The target is a DUF4442 domain-containing protein from Actinomycetes, or possibly one domain of it: MPTDTNPLTATVARLSAPGADPTDLEQLRSVVDSMVPFNSFVGVRITELTPEYAVAQLPVRPELMNHFGTIHAGAMFLTAEVAGAGAFSGAMAPRIAHVERFVLRESREAFLKPPSGGIRARATVDTQTVAAVLARRATERFELKGTALMHDDAGVLVARMDLDYVAWVTAG

The starting binder is a 115-residue nanobody: QLQLVESGGGLVQAGGSMRLSCAASRNIANLVVGWHRQAPGKQRELVAKIFVGITAYADSVKGRFTISRDNTKNTVYLQMNSLKVEDTAVYYCAARGLFSPLKYWGQGTQVTVSS

Modelled complex:
């Protein structure tokens, strides 16, 4: 391994080391947060993105309400899905530029309680699968499970979503 | 929709240096941008790519080539040092969205390294 100031080596080392560079993770959060026009139109935002989890926030807007005046289930789905994409991105950060395709193949959502106010989704992905993929550095298709927990403004757990992803990465 | 124009190629002696530029028709800060090359009779191969602060290089060019970008000019650069005859190829700029296999390609610029 080059040990001097080679920019490539320094960048890879920062992302591969414990406590990955917060500046690179913030740039990743910003890109993922803004890359999908539909998410921006709805107003869902990724507010936290780390190697271990991501958080998405859905605002209170009249246009997002169901006929009972609470957040529409579709908006809750989107918030969890956005958090899941953030969690994938954070976990895969060392190889994120090698991910050529990432799709949600299947999900299951449980609505546990009616929400009060907005929704905050916190998502994680299976760390064992990600660690293995990062170590292989190979061209491959892999499946990845994630989970998102959704709390309302009162801090109540109102929904849970299980996420089944498929991703394609190239060697490197 | 997205147009990429390469420039900076030409003839250079082995051991020399050259910088390629890839100018984009719109903001590319959110894209994975890379340089590929195709030598006569060979398949196109990845040379380097960049996404935000993350870069990657082919083994054959590590330590000699540097990819960088200037988002204020919507331009990605490839600095090529210690050039070898085997670096002779048409160099193409390519861009894609994160998590997207759909790539936009430039027209290419010829780099010829003479001994």
């Amino acid at each position: 391994m080059p040990t001097d100031t080679n920019p490539l080596t320094a960048t890879v080392a920062r992302l591969s080391a414990p406590g990955a560079d917060p500046t690179d993770l913030e740039q990743l959060r910003s890109v993922v947060d803004s890359m999908v026009p539909f998410n921006s139109f709805v107003g869902v935002r990724i507010t936290e993105l780390t190697p271990e989890y991501a958080v998405a926030q859905l605002p209170v807007r009249p246009e997002l309400m169901n006929h009972f005046g609470t957040i529409h289930a579709g908006a809750m789905f989107l918030t969890a899905e956005v958090a899941g994409a953030g969690a994938f991105s954070g976990a895969m950060a060392p190889r994120i530029a090698h991910v050529e395709r990432f799709v949600l193949r299947e999900s299951r959502e449980a609505f546990l309680k009616p929400p009060s106010g907005g929704i905050r989704a916190r998502a994680t992905v299976d760390t064992q699968t990600v660690a293995a993929v990062l170590a292989r550095r190979a061209t491959e298709r892999f499946e990845l499970k994630g989970t998102a927990l959704m709390h309302d403004d009162a801090g109540v757990l109102v929904a849970r979503m299980d996420l089944d992803y498929v991703a394609w990465v190239t060697a490197g | 929709q997205l147009q990429l124009v390469e420039s900076g190629g030409g003839l250079v002696q082995a051991g020399g240096s050259m910088r390629l530029s890839c100018a984009a028709s719109r903001n590319i800060a959110n894209l994975v941008v890379g340089w590929h090359r195709q030598a006569p009779g060979k398949q196109r191969e990845l040379v380097a790519k960049i996404f935000v602060g993350i870069t990657a290089y082919a083994d054959s060019v590590k330590g000699r080539f540097t990819i960088s970008r200037d988002n204020t000019k919507n331009t990605v650069y490839l600095q090529m040092n210690s050039l070898k005859v085997e670096d002779t190829a048409v160099y193409y700029c390519a861009a894609r969205g994160l998590f997207s296999p759909l790539k936009y390609w430039g027209q290419g610029t010829q780099v010829t390294v003479s001994s």

Residues are numbered sequentially along each chain, not by an antibody scheme. Every structure and binding outcome here is computed, with no experiment behind it.

Much of the site is nonpolar. The target's helices supply Leu28, Val31, Met35, Phe88 and Ile96, a loop supplies Val99, and a strand supplies Phe102. Its polar features include Gln27, His98, the acidic Glu100 and the backbone of Ala97 and Val99.

The nanobody engages this surface with all three binding loops: CDR1 through Asn30, CDR2 through Lys49, Phe51 and Val52, and CDR3 through Arg96, Leu98, Phe99, Ser100, Pro101 and Lys103. Every edit is made to the binder, and each variant is compared with the working design, meaning the best one so far.

Relative to the starting design, Phe99Asn makes the predicted interaction far weaker. In CDR3, the phenylalanine ring rests against the target's Phe88, Ile96, Val99 and Phe102, whereas the variant cannot be placed reliably on the target. A small polar amide is probably a poor substitute in such oily surroundings.

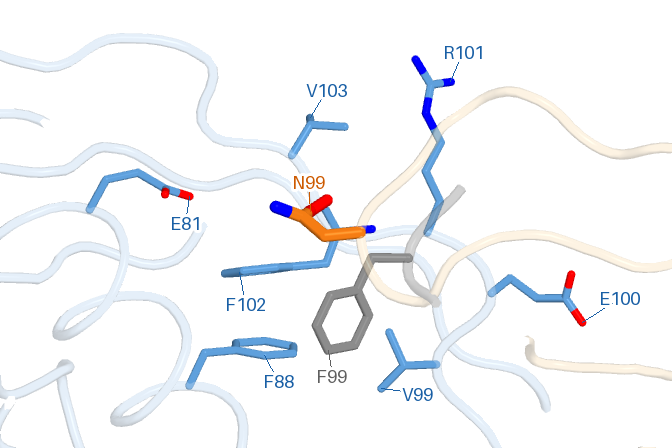
Phe99Asn is shown with the old side chain in gray, the new one in orange, and target residues including Phe88, Val99 and Phe102 in blue. Each close-up shows one of several predicted models, with close polar atoms joined by dashes; the discussion ignores those that don't recur across predictions.

The model estimates that Leu98Asn greatly diminishes binding. This CDR3 leucine lies against the target's Met35 and Ile96, and with asparagine no trustworthy bound arrangement emerges. The two side chains are similar in size, which points to lost hydrophobic character as the likely cause.

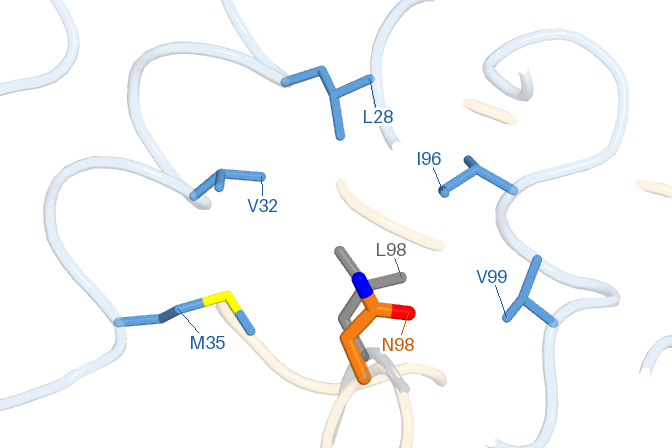
Leu98Asn appears with the target's Leu28, Val32, Met35, Ile96 and Val99.

I'd call Asn30Tyr roughly neutral for predicted binding. In CDR1, asparagine touches the target's Val31, and tyrosine extends that contact to Met35. The nanobody also shifts, and its Lys49 gains a hydrogen bond to the target's Thr170. Added contacts do not necessarily make a better interface, and the binder keeps Asn30.

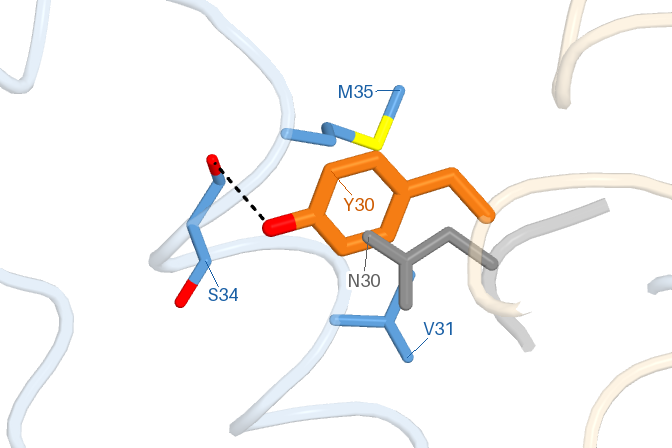
Asn30Tyr is drawn beside the target's Val31, Ser34 and Met35.

Against the working design, Phe99Thr likely loses on binding, by a wide computed margin. The ring's packing on the target's Phe88, Ile96, Val99 and Phe102 is gone, and no dependable pose remains. Threonine has a methyl group, but it is presumably too short and polar to cover this patch.

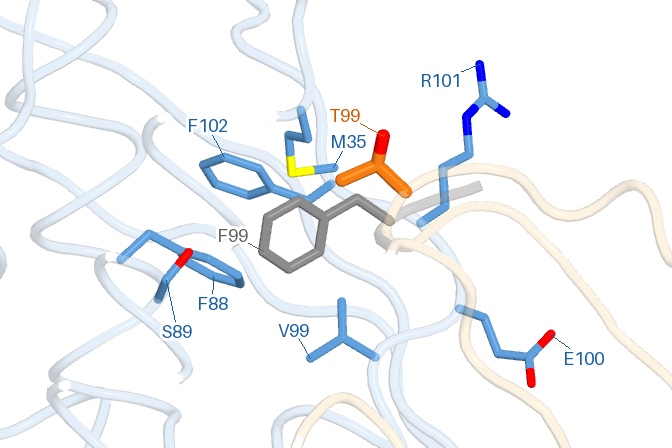
Phe99Thr is shown among target residues including Met35, Phe88, Val99 and Phe102.

Following Phe99Ser, the target is expected to be bound less well. Serine touches the target's Arg101 and Phe102 but gives up Phe88, Ile96 and Val99. The pose moves, and the binder's Lys103 loses its salt bridge to the target's Glu100. Lost nonpolar packing again fits, although the contacts do not explain why serine costs less than threonine or asparagine.

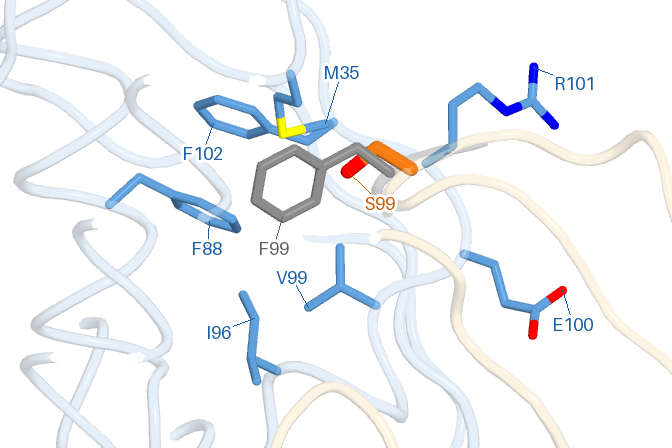
Phe99Ser is shown with target residues including Phe88, Ile96, Arg101 and Phe102.

Relative to the working design, Ser100Asn makes the predicted interaction stronger, and it is carried forward. Either residue at this CDR3 position forms a hydrogen bond from its own backbone to that of the target's Glu100. The nanobody settles differently, however, bringing Ile54 of CDR2 against the target's Asp24. The benefit may therefore be indirect, arising from how the loops sit.

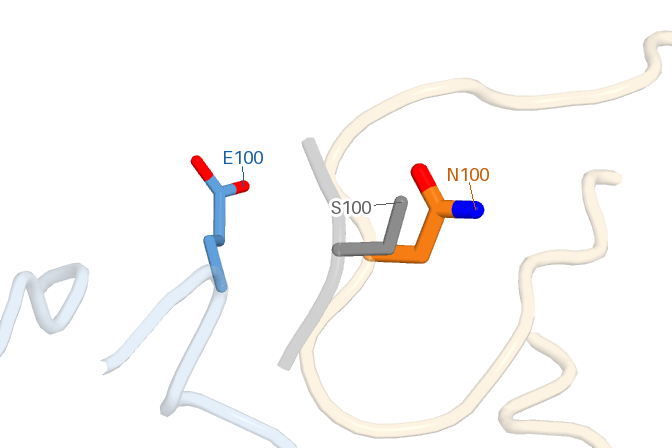
Ser100Asn appears next to the target's Glu100.

The model estimates that Gly53Gln diminishes binding. In the working design, the backbone of this CDR2 glycine hydrogen-bonds to the target's Gln27. Glutamine makes no lasting contact, and the binder's Ile54 leaves the target's Asp24. Glycine can adopt backbone angles that other residues resist, and the loop may rely on that freedom.

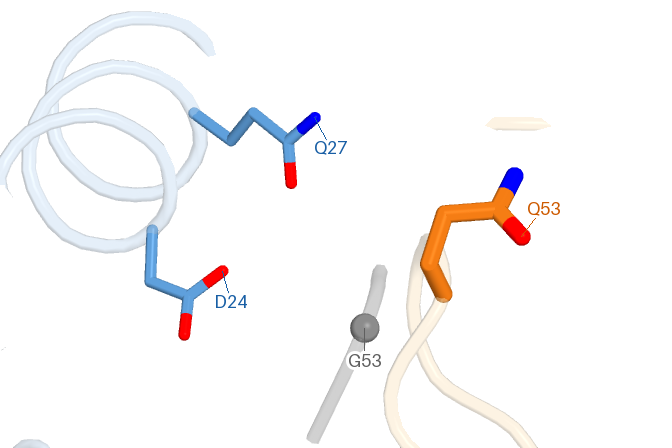
Gly53Gln is drawn with the target's Asp24 and Gln27.

I'd call Arg96Asp a heavy loser for predicted binding. From CDR3, arginine hydrogen-bonds to the target's backbone at Ala97 and Val99 and lies along its Glu100. With aspartate, the complex has no convincing arrangement. A short, negative side chain cannot donate those bonds and is probably repelled by the glutamate.

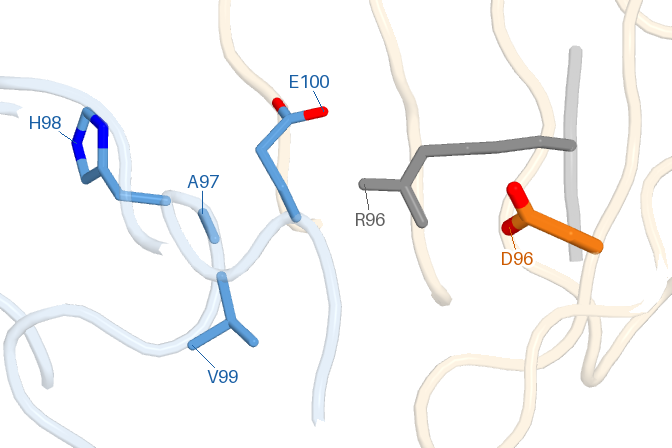
Arg96Asp is shown beside the target's Ala97, His98, Val99 and Glu100.

Against the working design, Val52Ile likely wins on modelled binding, and it joins Ser100Asn. In CDR2, valine touches only the target's Gln27, while isoleucine, one carbon larger, also reaches Leu28. Elsewhere, the binder's Lys49 picks up a hydrogen bond to the target's His98, and the binder's Arg96 gains a salt bridge to the target's Glu100. Fuller packing against the helix plausibly helps seat the rest of the interface.

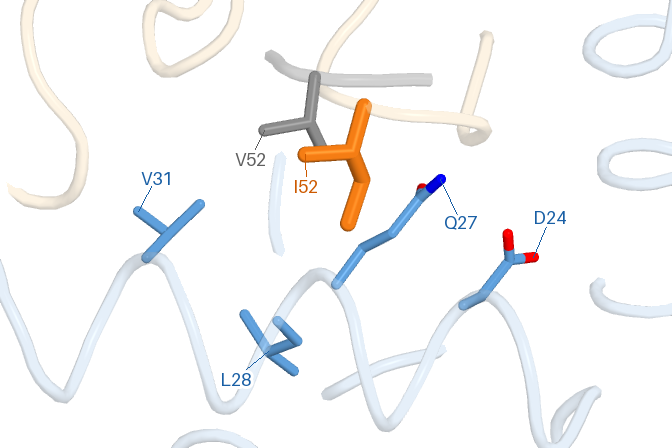
Val52Ile appears with the target's Asp24, Gln27, Leu28 and Val31.

Following Phe51Leu, the target is predicted to be bound far worse. This CDR2 ring spans the target's Leu28, Val31 and Ile96, of which leucine retains only Ile96. Hydrogen bonds also vanish between binder Lys49 and target His98, and between the backbones of binder Asn100 and target Glu100. A new salt bridge from Lys49 to that glutamate and new packing of binder Phe99 on target Met35 do not compensate. Being hydrophobic is apparently not enough without the ring's reach.

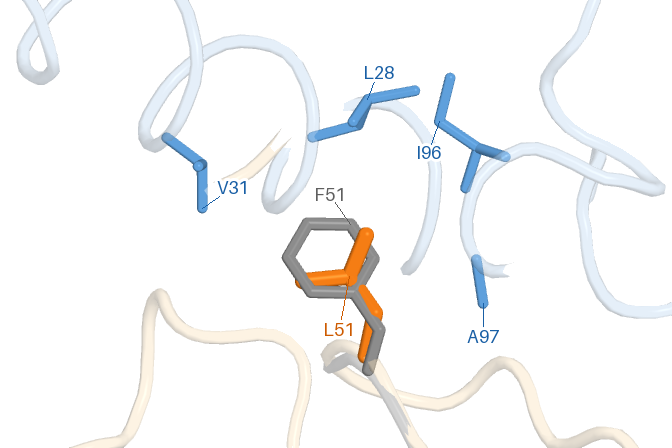
Phe51Leu is drawn among the target's Leu28, Val31, Ile96 and Ala97.

Relative to the working design, Phe99Tyr leaves the predicted interaction about as strong as before. Tyrosine preserves the packing on the target's Phe88, Ile96, Val99 and Phe102 and adds a hydrogen bond to its Ser89. That bond may only repay the cost of taking a hydroxyl out of water. Phenylalanine stays, but the contrast with the small polar replacements suggests that the ring is what matters.

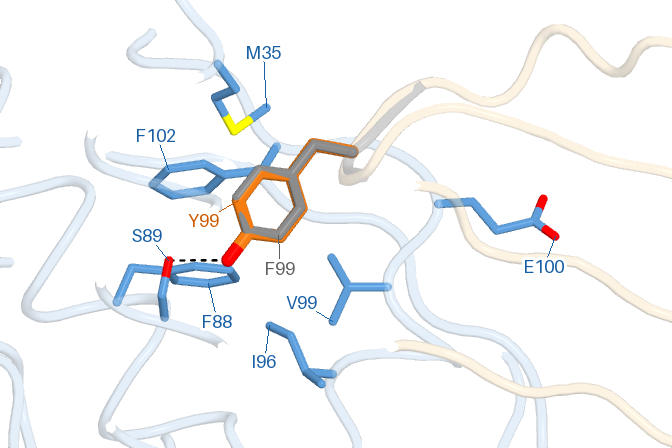
Phe99Tyr is shown with target residues including Phe88, Ser89, Ile96 and Phe102.

The model estimates that Lys103Arg boosts binding, so the edit enters the working design. Both side chains form a salt bridge from CDR3 to the target's Glu100. Arginine's broad, flat charged group may meet the carboxylate with better geometry, but the contacts alone do not explain the gain.

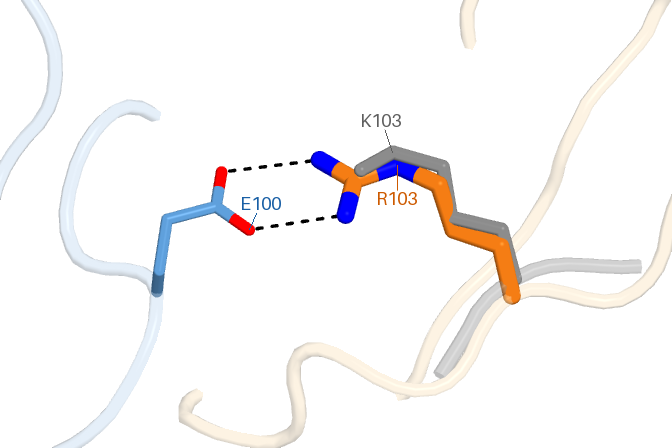
Lys103Arg appears alongside the target's Glu100.

I'd call Phe51Tyr a loser for predicted binding, and by a large margin. The ring still meets the target's Leu28 and Ile96 but no longer Val31, and the binder's Gly53 loses its backbone hydrogen bond to the target's Gln27. The added hydroxyl finds no bonding partner on the target and may push CDR2 out of place. A swap tolerated at binder position 99 need not be tolerated elsewhere.

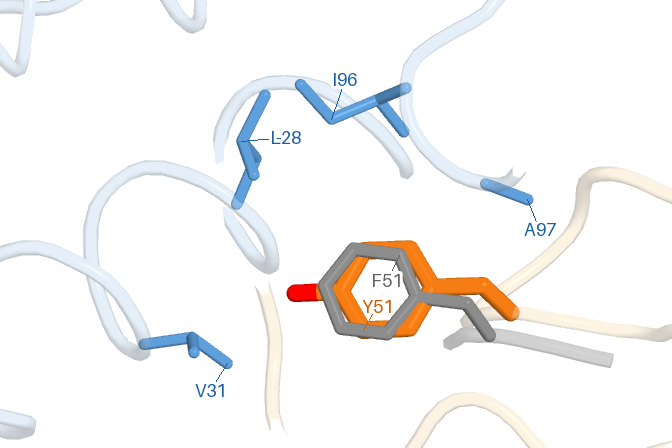
Phe51Tyr is shown with the target's Leu28, Val31, Ile96 and Ala97.

Against the working design, Ile52Val likely loses on computed binding. Returning to valine keeps the contact with the target's Gln27 but drops Leu28, and the binder's Pro101 comes away from the target's Glu100. This reversal supports the idea that isoleucine's extra carbon is useful, now with Lys103Arg also present.

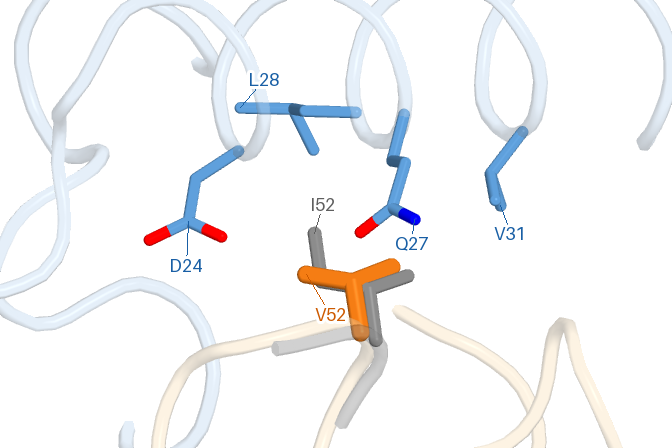
Ile52Val is drawn beside the target's Asp24, Gln27, Leu28 and Val31.

Following Arg96Val, the target is expected to be bound much more weakly. Arginine's hydrogen bonds to the target backbone disappear, along with its packing and salt bridge at the target's Glu100, and valine holds no consistent contact. The binder's Lys49 and Pro101 also stop resting on the target's His98 and Glu100, respectively. Since valine is uncharged, repulsion was probably not the whole problem with aspartate.

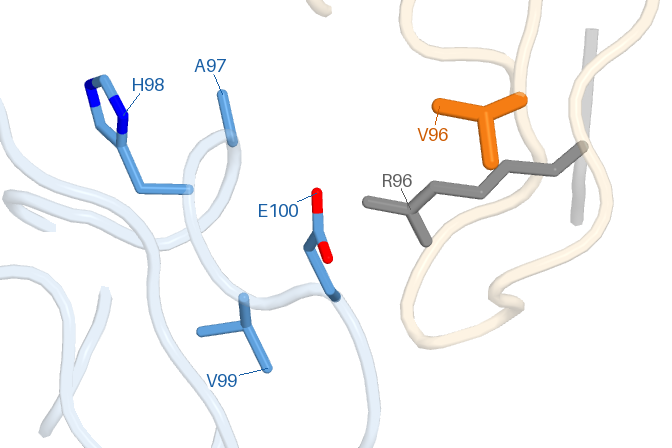
Arg96Val appears with the target's Ala97, His98, Val99 and Glu100.

Relative to the working design, Arg96Tyr makes the predicted interaction far weaker. Tyrosine keeps the hydrogen bond to the target's Ala97 backbone but engages neither its Val99 nor its Glu100. The binder also loses the Lys49 hydrogen bond to target His98, and both the Asn100 backbone bond and the Pro101 packing at target Glu100. A long side chain that donates a hydrogen bond seems insufficient without arginine's charge and branched tip.

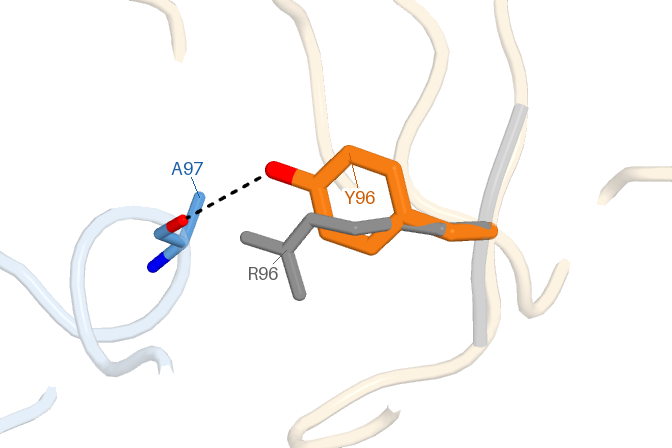
Arg96Tyr is shown near the target's Ala97, with the old binder laid onto the new pose.

The model estimates that Ile52His sharply diminishes binding. Histidine still touches the target's Gln27 but trades Leu28 for Val31. The nanobody moves, breaking the backbone bond from its Gly53 to the target's Gln27 and separating its Pro101 from the target's Glu100. A flat, polar ring probably fits this helical surface less well than a branched hydrocarbon.

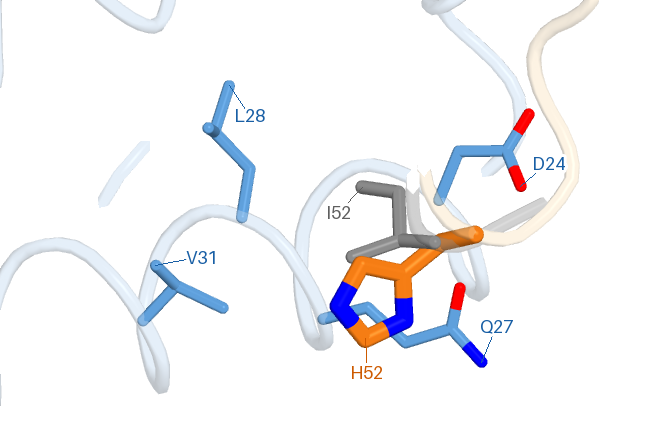
Ile52His is drawn with the target's Asp24, Gln27, Leu28 and Val31.

The best design overall is Val52Ile/Ser100Asn/Lys103Arg, which has a confidently modelled interface and is predicted to bind far better than the start. Its sequence is: QLQLVESGGGLVQAGGSMRLSCAASRNIANLVVGWHRQAPGKQRELVAKIFIGITAYADSVKGRFTISRDNTKNTVYLQMNSLKVEDTAVYYCAARGLFNPLRYWGQGTQVTVSS

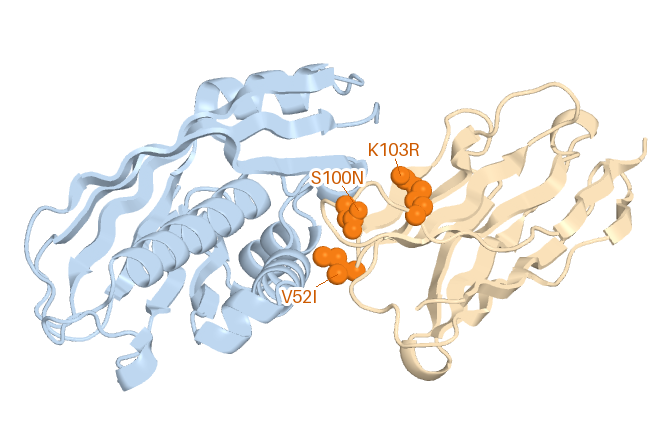
The whole final complex is shown with the target in pale blue, the binder in pale orange, and the side chains that differ from the start as orange spheres.

For the nonpolar part of this site, the predictions favor a binder with well-fitted hydrophobic side chains. Binder position 99 wants an aromatic ring, phenylalanine or tyrosine, against the target's Phe88, Ile96, Val99 and Phe102. Position 51 is stricter, preferring phenylalanine across the target's Leu28, Val31 and Ile96. Position 52 does best with isoleucine reaching the target's Leu28, and position 98 with leucine against the target's Met35.

For the polar part, they favor arginine at binder positions 96 and 103, both paired with the target's Glu100, and the former also bonded to the target backbone. Glycine at binder position 53 and asparagine at 100 are preferred too, perhaps for their effects on loop shape, since both bond through the backbone.

The edits to avoid in the binder are small polar residues at 98 or 99, leucine or tyrosine at 51, valine or especially histidine at 52, glutamine at 53, and giving up arginine at 96. Across these predictions, a new contact is no guarantee of improvement, while losing the aromatic packing or the bonds made by the binder's Arg96 is consistently costly.